Client: The target is a virulence factor domain-containing protein from Actinomycetota: MVTIFWRDIPAQVRADTADGDTERLLLEPRFQHAIDRAATVAGLTDTHSYVAQWRRESAGIDGEPAAAAHARAAELDRAYPRDRLEALVANGGLEPPSPEPRSEEEQTHP

The starting minibinder, 89 residues long, is: SAAEARRMRKMLVQILRALREIAPKKFHAEADRLYNLLQGMHAAGVSDKEIGGEMQKPVGELAQAIMEQSSEHFDAVKKAVAEIVKANQ

This is the structural model for those sequences.
């Protein structure tokens, strides 16, 4: 099973079946919209820069490949609510650092 | 700069040729259309900067569509683009 990311934003899940077929699942359109916005924020809109940011993650499959791909797509859909995607966009497609407890910056303002 | 814009246009031409060679046949018409559009703008005297501004997104979208076909296409496109960048440094 393969998950396709642009930086840290997922876009697609693929699973190759034992028959040699490939099941390809695009995620919801909001993911591609986030990728387009993140590329603009990061200044990575030249073709070569944009292409360089695509990566794939391979994982083993428990059970039927098609079912595993659908489960992964559903997991990704749930794991990336609007707030998480907006944070990724604001950080150019990279996961931001964890927020500090009690907003450390607010406490340090005189 | 004018020199950087010319380098970007030349890389886009090389990328389009590589994408056409890598891609399944169903993408050849779009690859040819983009190549002819780019070359037509250049022949008409459109600046390299404006050509780049018009062509980066549709060429990137074509590359992505080809990369989405299979792991073999994904790896081939990434490798070809990386080699083109090195050749034009």
């Amino acid at each position: 099973m393969v998950t396709i990311f642009w930086r840290d934003i997922p876009a697609q899940v693929r699973a190759d079946t034992a028959d040699g077929d490939t099941e390809r699942l695009l995620l919801e359109p909001r993911f591609q919209h986030a990728i387009d916005r993140a590329a603009t924020v990061a200044g990575l809109t030249d073709t070569h820069s944009y292409v360089a940011q695509w990566r794939r993650e391979s994982a083993g499959i428990d059970g039927e490949p098609a079912a595993a791909a659908h489960a992964r797509a559903a997991e990704l859909d749930r794991a990336y609510p609007r707030d998480r995607l907006e944070a990724l966009v604001a950080n150019g497609g990279l996961e931001p650092p964890s927020p500090e407890p009690r907003s450390e910056e607010e406490q340090t303002h005189p | 700069s004018a020199a950087e814009a010319r380098r970007m246009r030349k890389m886009l031409v090389q990328i389009l040729r590589a994408l056409r060679e890598i891609a399944p046949k169903k993408f050849h018409a779009e690859a040819d259309r983009l190549y002819n559009l780019l070359q037509g703008m250049h022949a008409a005297g459109v600046s390299d900067k404006e050509i780049g501004g018009e062509m980066q997104k549709p060429v990137g979208e074509l590359a992505q569509a080809i990369m989405e076909q299979s792991s073999e296409h994904f790896d081939a496109v990434k490798k070809a683009v990386a080699e083109i960048v090195k050749a034009n440094q």

Where does it sit?

Consultant: On the target's helical patch around Thr47, His48, Tyr50 and Val51, and on strands carrying Ile4, Gln12, Arg14, Trp54 and Arg56. Binder helices 1, 3 and 4 face this site. All structures and binding effects here are computed, not measured. Each round changes the template, meaning the best binder so far.

Client: Is L12K with V85L likely to strengthen binding?

Consultant: No, it probably weakens it greatly. Position 12 in helix 1 still only grazes the target, and Leu85 in helix 4 rests on target His48 as valine does. Binder Gln56 trades hydrogen bonds with target Thr47 for one with Thr45, which may be the cost.

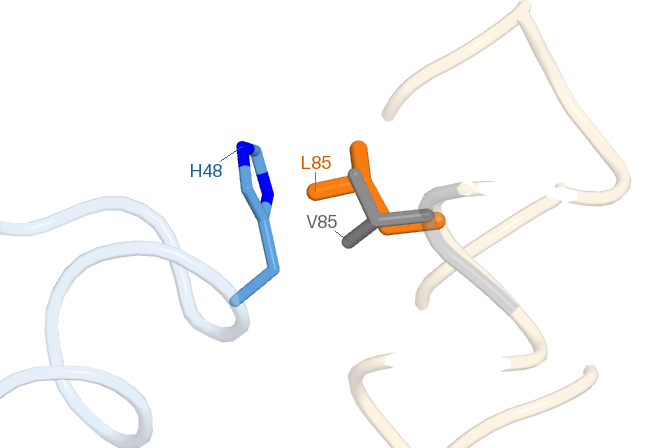
V85L beside target His48, with the old side chain gray, the new one orange and the target blue. These views use one predicted model apiece and draw its polar contacts as dashes; a bond that most other predictions lack is treated as absent in the text.

Client: How would M8I with Q64H change the interaction?

Consultant: It would be expected to weaken sharply, with no reliable placement for the binder. In the template, Met8 lies against target His48, while Gln64 in helix 3 hydrogen-bonds to target Gln32 and Tyr50. Disturbing either could be responsible.

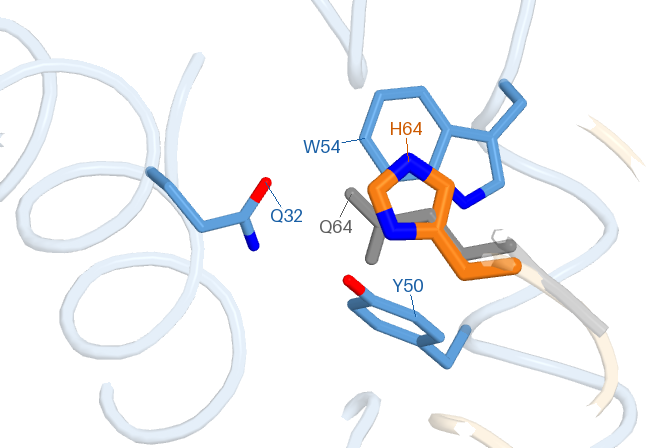
Q64H with target Gln32, Tyr50 and Trp54.

Client: Quick question: do A63L and D75M make it bind better?

Consultant: No, predicted binding is far worse, and the docking is uncertain. Methionine cannot keep Asp75's salt bridge from helix 4 to target Arg56, and leucine may lack room where Ala63 skims target Val51.

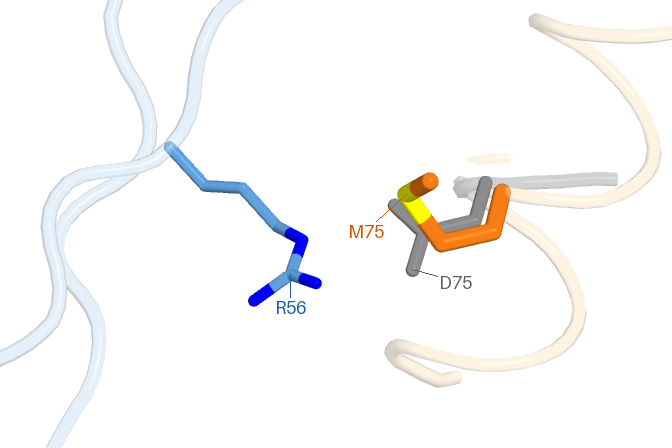
D75M overlaid on the template's pose, near target Arg56.

Client: Is M67V with S70E likely to help?

Consultant: No, it probably hurts badly, and no dependable complex emerges. Met67 in helix 3 covers target Val51 and Trp54, which shorter valine may not manage. Loop residue Ser70 only brushes target Arg14, though its change could also contribute.

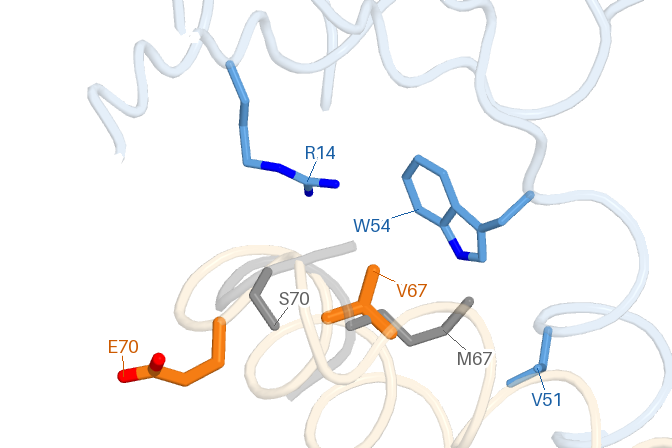
M67V and S70E overlaid on the template's pose, with target Arg14, Val51 and Trp54.

Client: How would E68R with F74W affect binding?

Consultant: It would likely weaken it severely, leaving the placement unresolved. Phe74 in helix 4 nestles among target Ile4, Trp54, Arg55 and Arg56, where tryptophan may be too large. Replacing Glu68, beside target Gln12, also brings positive charge toward an arginine-rich surface.

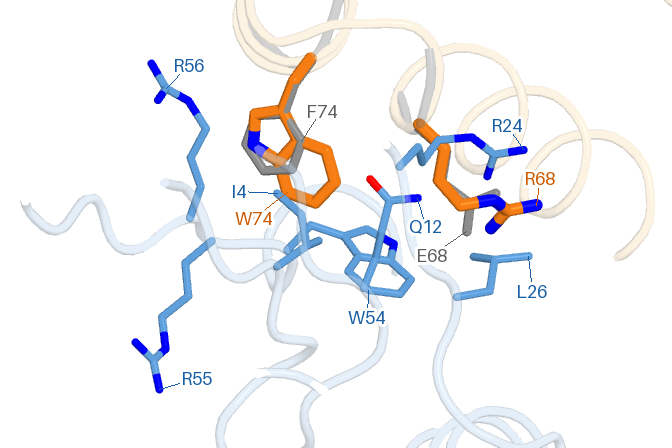
F74W and E68R overlaid on the template's pose, with target Ile4, Gln12, Trp54 and Arg56.

Client: Do S71W and F74Y improve binding?

Consultant: No, it is predicted to fall steeply, with no trustworthy arrangement to inspect. Small Ser71 in helix 4 hydrogen-bonds to target Arg14, so tryptophan there, plus a hydroxyl on nearby Phe74, may overcrowd that corner.

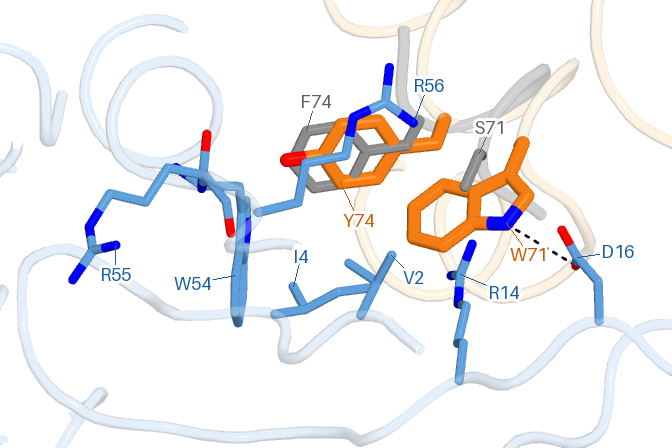
F74Y and S71W with target Ile4, Arg14, Trp54 and Arg56.

Client: Is M8L with S70W likely to strengthen binding?

Consultant: No, it probably weakens it greatly. Trp70 reaches target Asp16 and Thr22, but Leu8 largely gives up methionine's contact with target His48. The new peripheral packing apparently does not compensate.

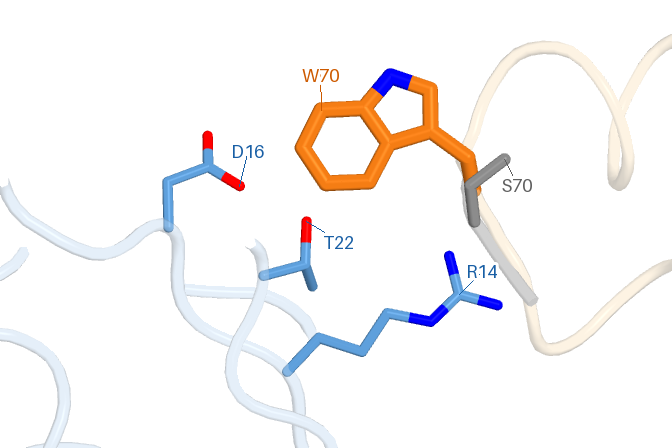
S70W with target Arg14, Asp16 and Thr22.

Client: How would Q56D with S71D change the interaction?

Consultant: It is predicted to strengthen it, and both changes enter the template. Asp56 in helix 3 keeps glutamine's contact with target Asp46 and its hydrogen bonds to target Thr47. Asp71 replaces serine's hydrogen bond with salt bridges to target Arg14 and Arg56, despite the target's acidic Asp16 nearby. That charge pairing is a plausible cause, though neither change is isolated.

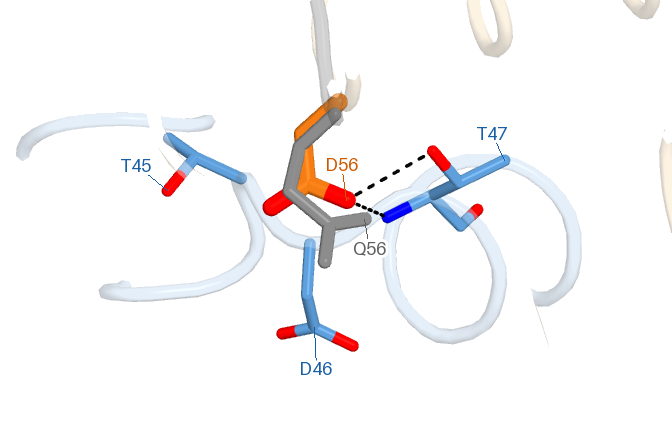
Q56D with target Thr45, Asp46 and Thr47.

Client: Do G60L and F74D make it bind better?

Consultant: No, modelled binding is far worse, without a settled position. Aspartate cannot supply Phe74's broad nonpolar face, and leucine may intrude where Gly60 brings helix 3 near target Thr47 and Tyr50.

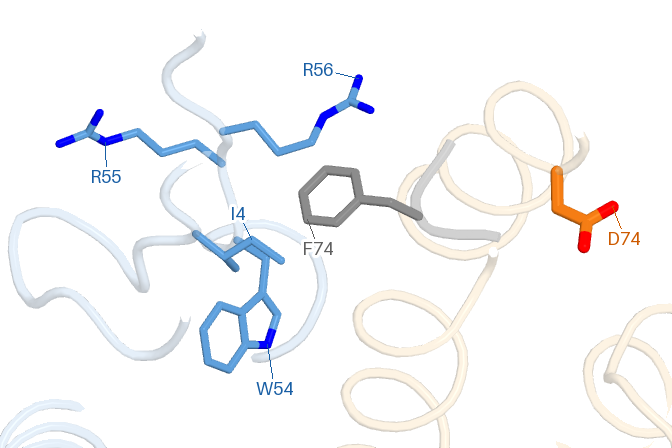
F74D overlaid on the template's pose, with target Ile4, Trp54, Arg55 and Arg56.

Client: Is M67Y with F74Y likely to tighten binding?

Consultant: No, it probably loosens it greatly. Tyr67 leaves target Val51 and touches Ile4, while Tyr74 adds hydrogen bonds to the target backbone at Trp54 and Arg55. These may not repay the lost Val51 contact or the cost of taking hydroxyls out of water.

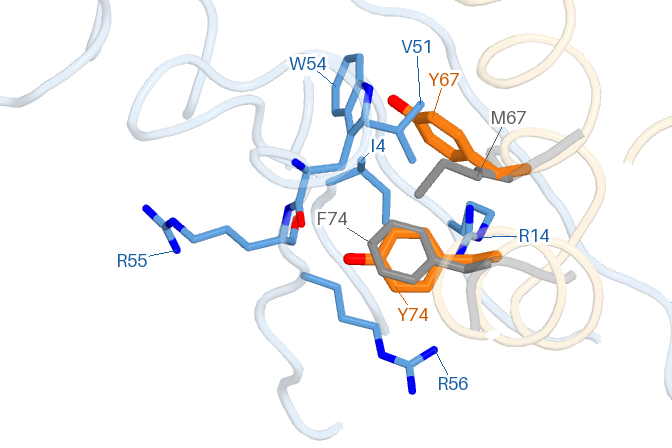
F74Y and M67Y with target Ile4, Val51, Trp54 and Arg55.

Client: What would Q64R with D71L do to the interaction?

Consultant: It would likely weaken it. Arg64 touches target Gln32 and Trp54 but loses glutamine's hydrogen bonds. Leu71 meets target Val2 and Arg14 without aspartate's salt bridges. Simple contact seems a poor substitute for polar pairing here.

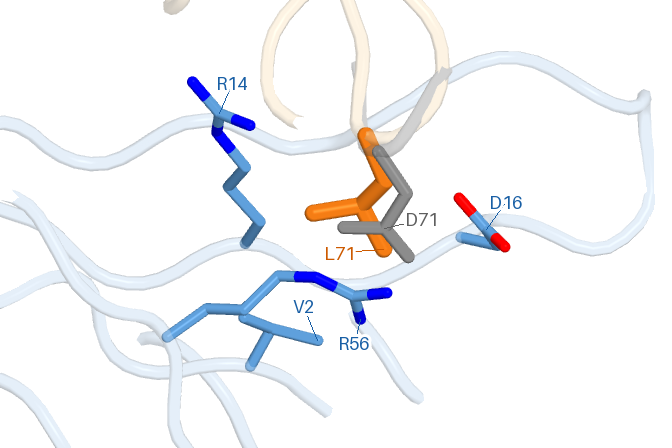
D71L with target Val2, Arg14, Asp16 and Arg56.

Client: Do D56Y and Q69D improve binding?

Consultant: No, predicted binding drops sharply. Asp69 in helix 3 gains a salt bridge to target Arg24, but Tyr56, lying against target Thr45 and Asp46, holds target Thr47 only through its own backbone. Aspartate's side-chain hydrogen bonds may matter more than the new bridge.

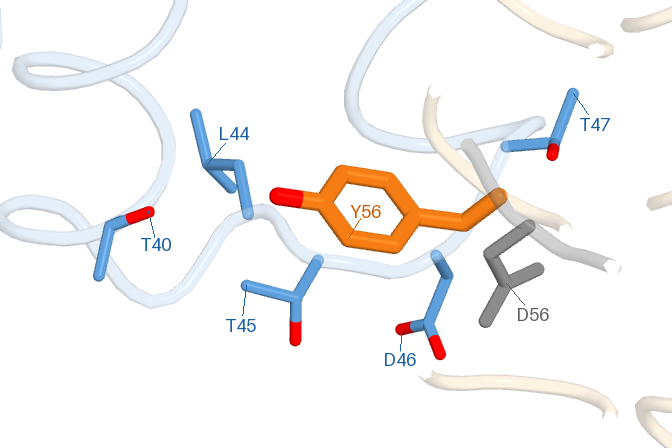
D56Y with target Thr45, Asp46 and Thr47.

Client: Is M8E with G40S likely to strengthen binding?

Consultant: Yes, that is the prediction, and both join the template. Glu8 turns methionine's packing against target His48 into a hydrogen bond, despite sitting near the like charge of target Asp46. Position 40 in helix 2 makes no consistent target contact either way, so Glu8 is the likelier contributor, by inference only.

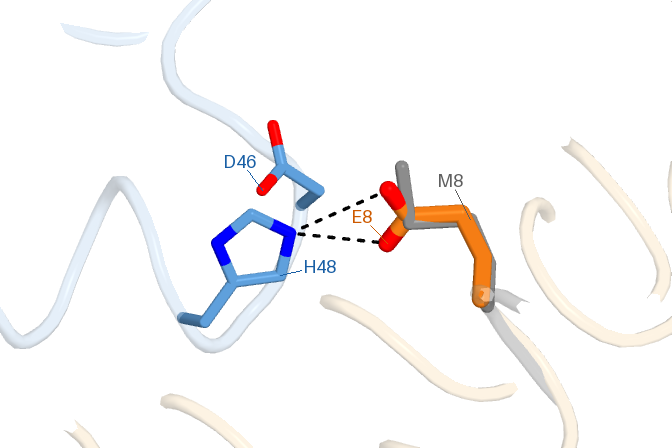
M8E with target Asp46 and His48.

Client: How would Q64N with E68D change the interaction?

Consultant: It would probably weaken it. Both side chains shorten. Asn64 hydrogen-bonds to target Tyr50 and Trp54 but no longer to Gln32, and Asp68 swaps packing against target Gln12 for a hydrogen bond. Reach may matter along this part of helix 3.

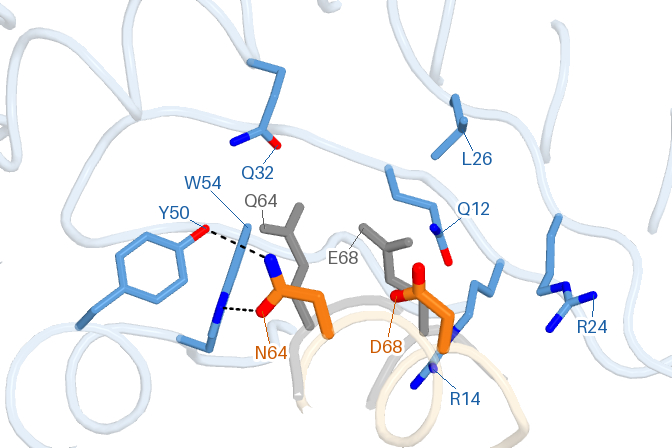
Q64N and E68D with target Gln12, Gln32, Tyr50 and Trp54.

Client: Quick question: do V59A and K78R make it bind better?

Consultant: No, predicted binding stays about the same, so the template stands. Ala59 in helix 3 still meets target Thr47. Arg78 in helix 4 keeps lysine's hydrogen bond to the target backbone at Trp54 and drops the one at Ala52, apparently cheaply.

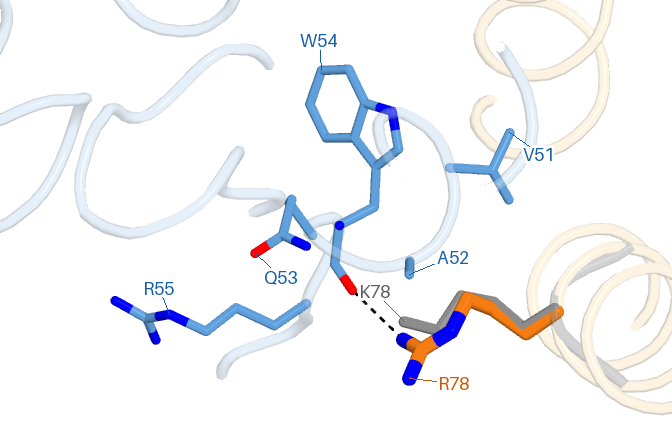
K78R with target Ala52 and Trp54.

Client: Is D71E with D75R likely to help?

Consultant: No, it is probably neutral, and neither is kept. Glu71 preserves the bridges to target Arg14 and Arg56 and adds contact with Val2. Arg75 replaces a bridge to target Arg56 with a like charge. Either that bridge matters little or Glu71 offsets its loss.

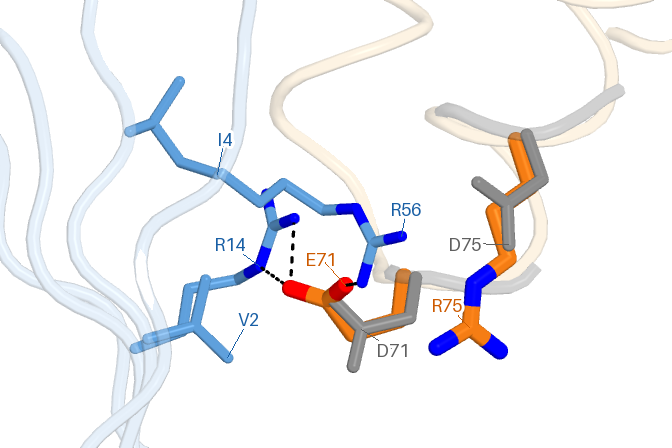
D71E and D75R with target Val2, Arg14 and Arg56.

Client: How would G60V with A63I affect binding?

Consultant: It would be expected to weaken greatly. Val60 presses on target Thr47 and Tyr50, and Ile63 on target Val51, where the smaller residues hardly reach. Meanwhile binder Ile15 and the Asp56 backbone lose their hold on Thr47, and binder Met67 leaves Val51. The added bulk seems to prop the surfaces apart.

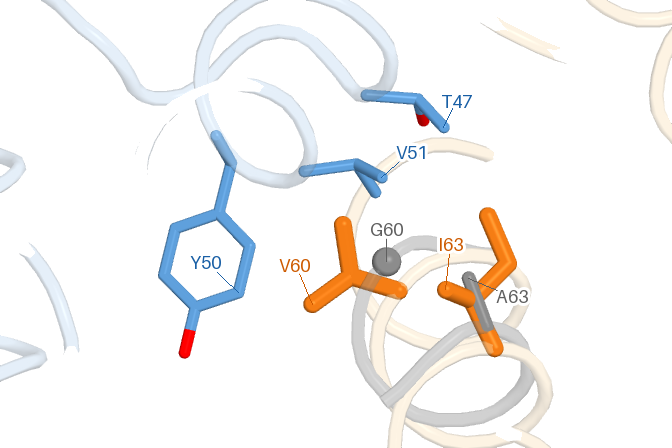
G60V and A63I with target Thr47, Tyr50 and Val51.

Client: Do E68F and K78S make it bind better?

Consultant: Yes, predicted binding goes up, and both enter the template. Where glutamate rests only on target Gln12, Phe68 also spreads over target Ile4, Ala11, Leu26 and Trp54, a largely nonpolar patch suited to an aromatic ring. Ser78 gives up lysine's hydrogen bonds to the target backbone. The ring probably explains the gain, though the changes come together.

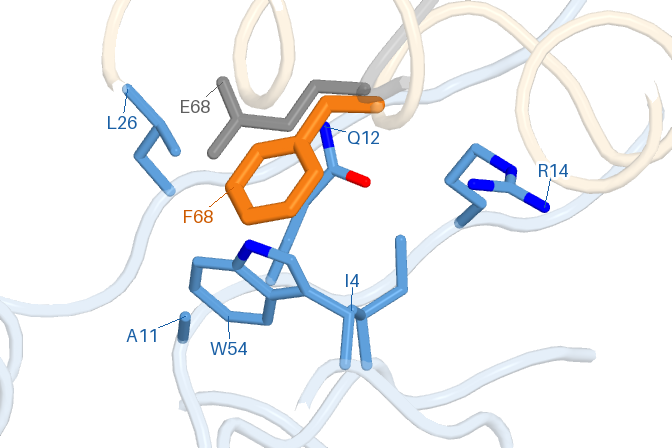
E68F with target Ile4, Ala11, Gln12, Leu26 and Trp54.

Client: Is F68A with D71Y likely to strengthen binding?

Consultant: No, it probably weakens it severely, and the binder finds no convincing placement. Alanine removes the ring covering that nonpolar patch, while tyrosine removes the charge paired with target Arg14 and Arg56.

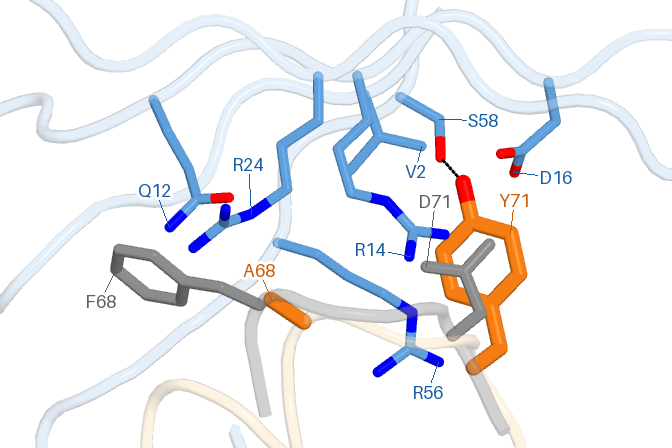
F68A and D71Y with target Gln12, Arg14 and Arg56.

Client: Which design is best overall?

Consultant: The one carrying M8E, G40S, Q56D, E68F, S71D and K78S, whose interface is confidently modelled and predicted to be far better than the starting one: SAAEARRERKMLVQILRALREIAPKKFHAEADRLYNLLQSMHAAGVSDKEIGGEMDKPVGELAQAIMFQSDEHFDAVSKAVAEIVKANQ

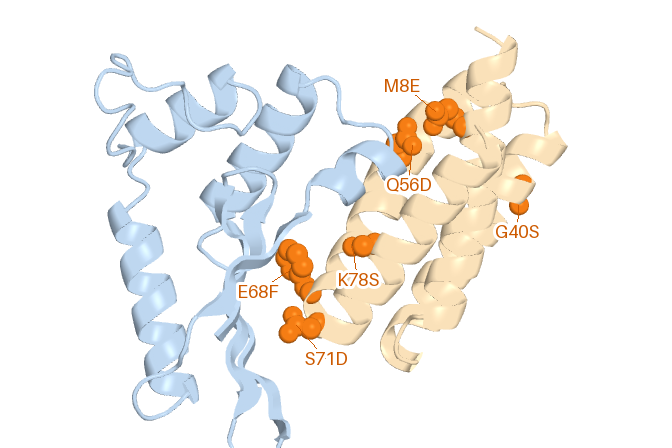
The final complex, with the target pale blue, the binder pale orange and side chains that differ from the start as orange spheres.

Client: What does this target want from a binder?

Consultant: The predictions favor a nonpolar centre of binder Met67, Phe68 and Phe74 around target Trp54, extending to Ile4 and Val51. Around it they favor matched polar groups: aspartate or glutamate at binder position 71 for target Arg14 and Arg56, Asp56 for target Thr47, Gln64 for target Gln32 and Tyr50, and Glu8 for target His48. Binder positions 59, 75 and 78 appear more forgiving.

They disfavor bulk at binder positions 60 and 63, aromatics at 56 or 71, and the replacements tried for Gln64, Met67 and Phe74, although paired changes leave individual blame uncertain. Above all, they favor adding contacts without disturbing the central packing or the hydrogen bonds to target Thr47.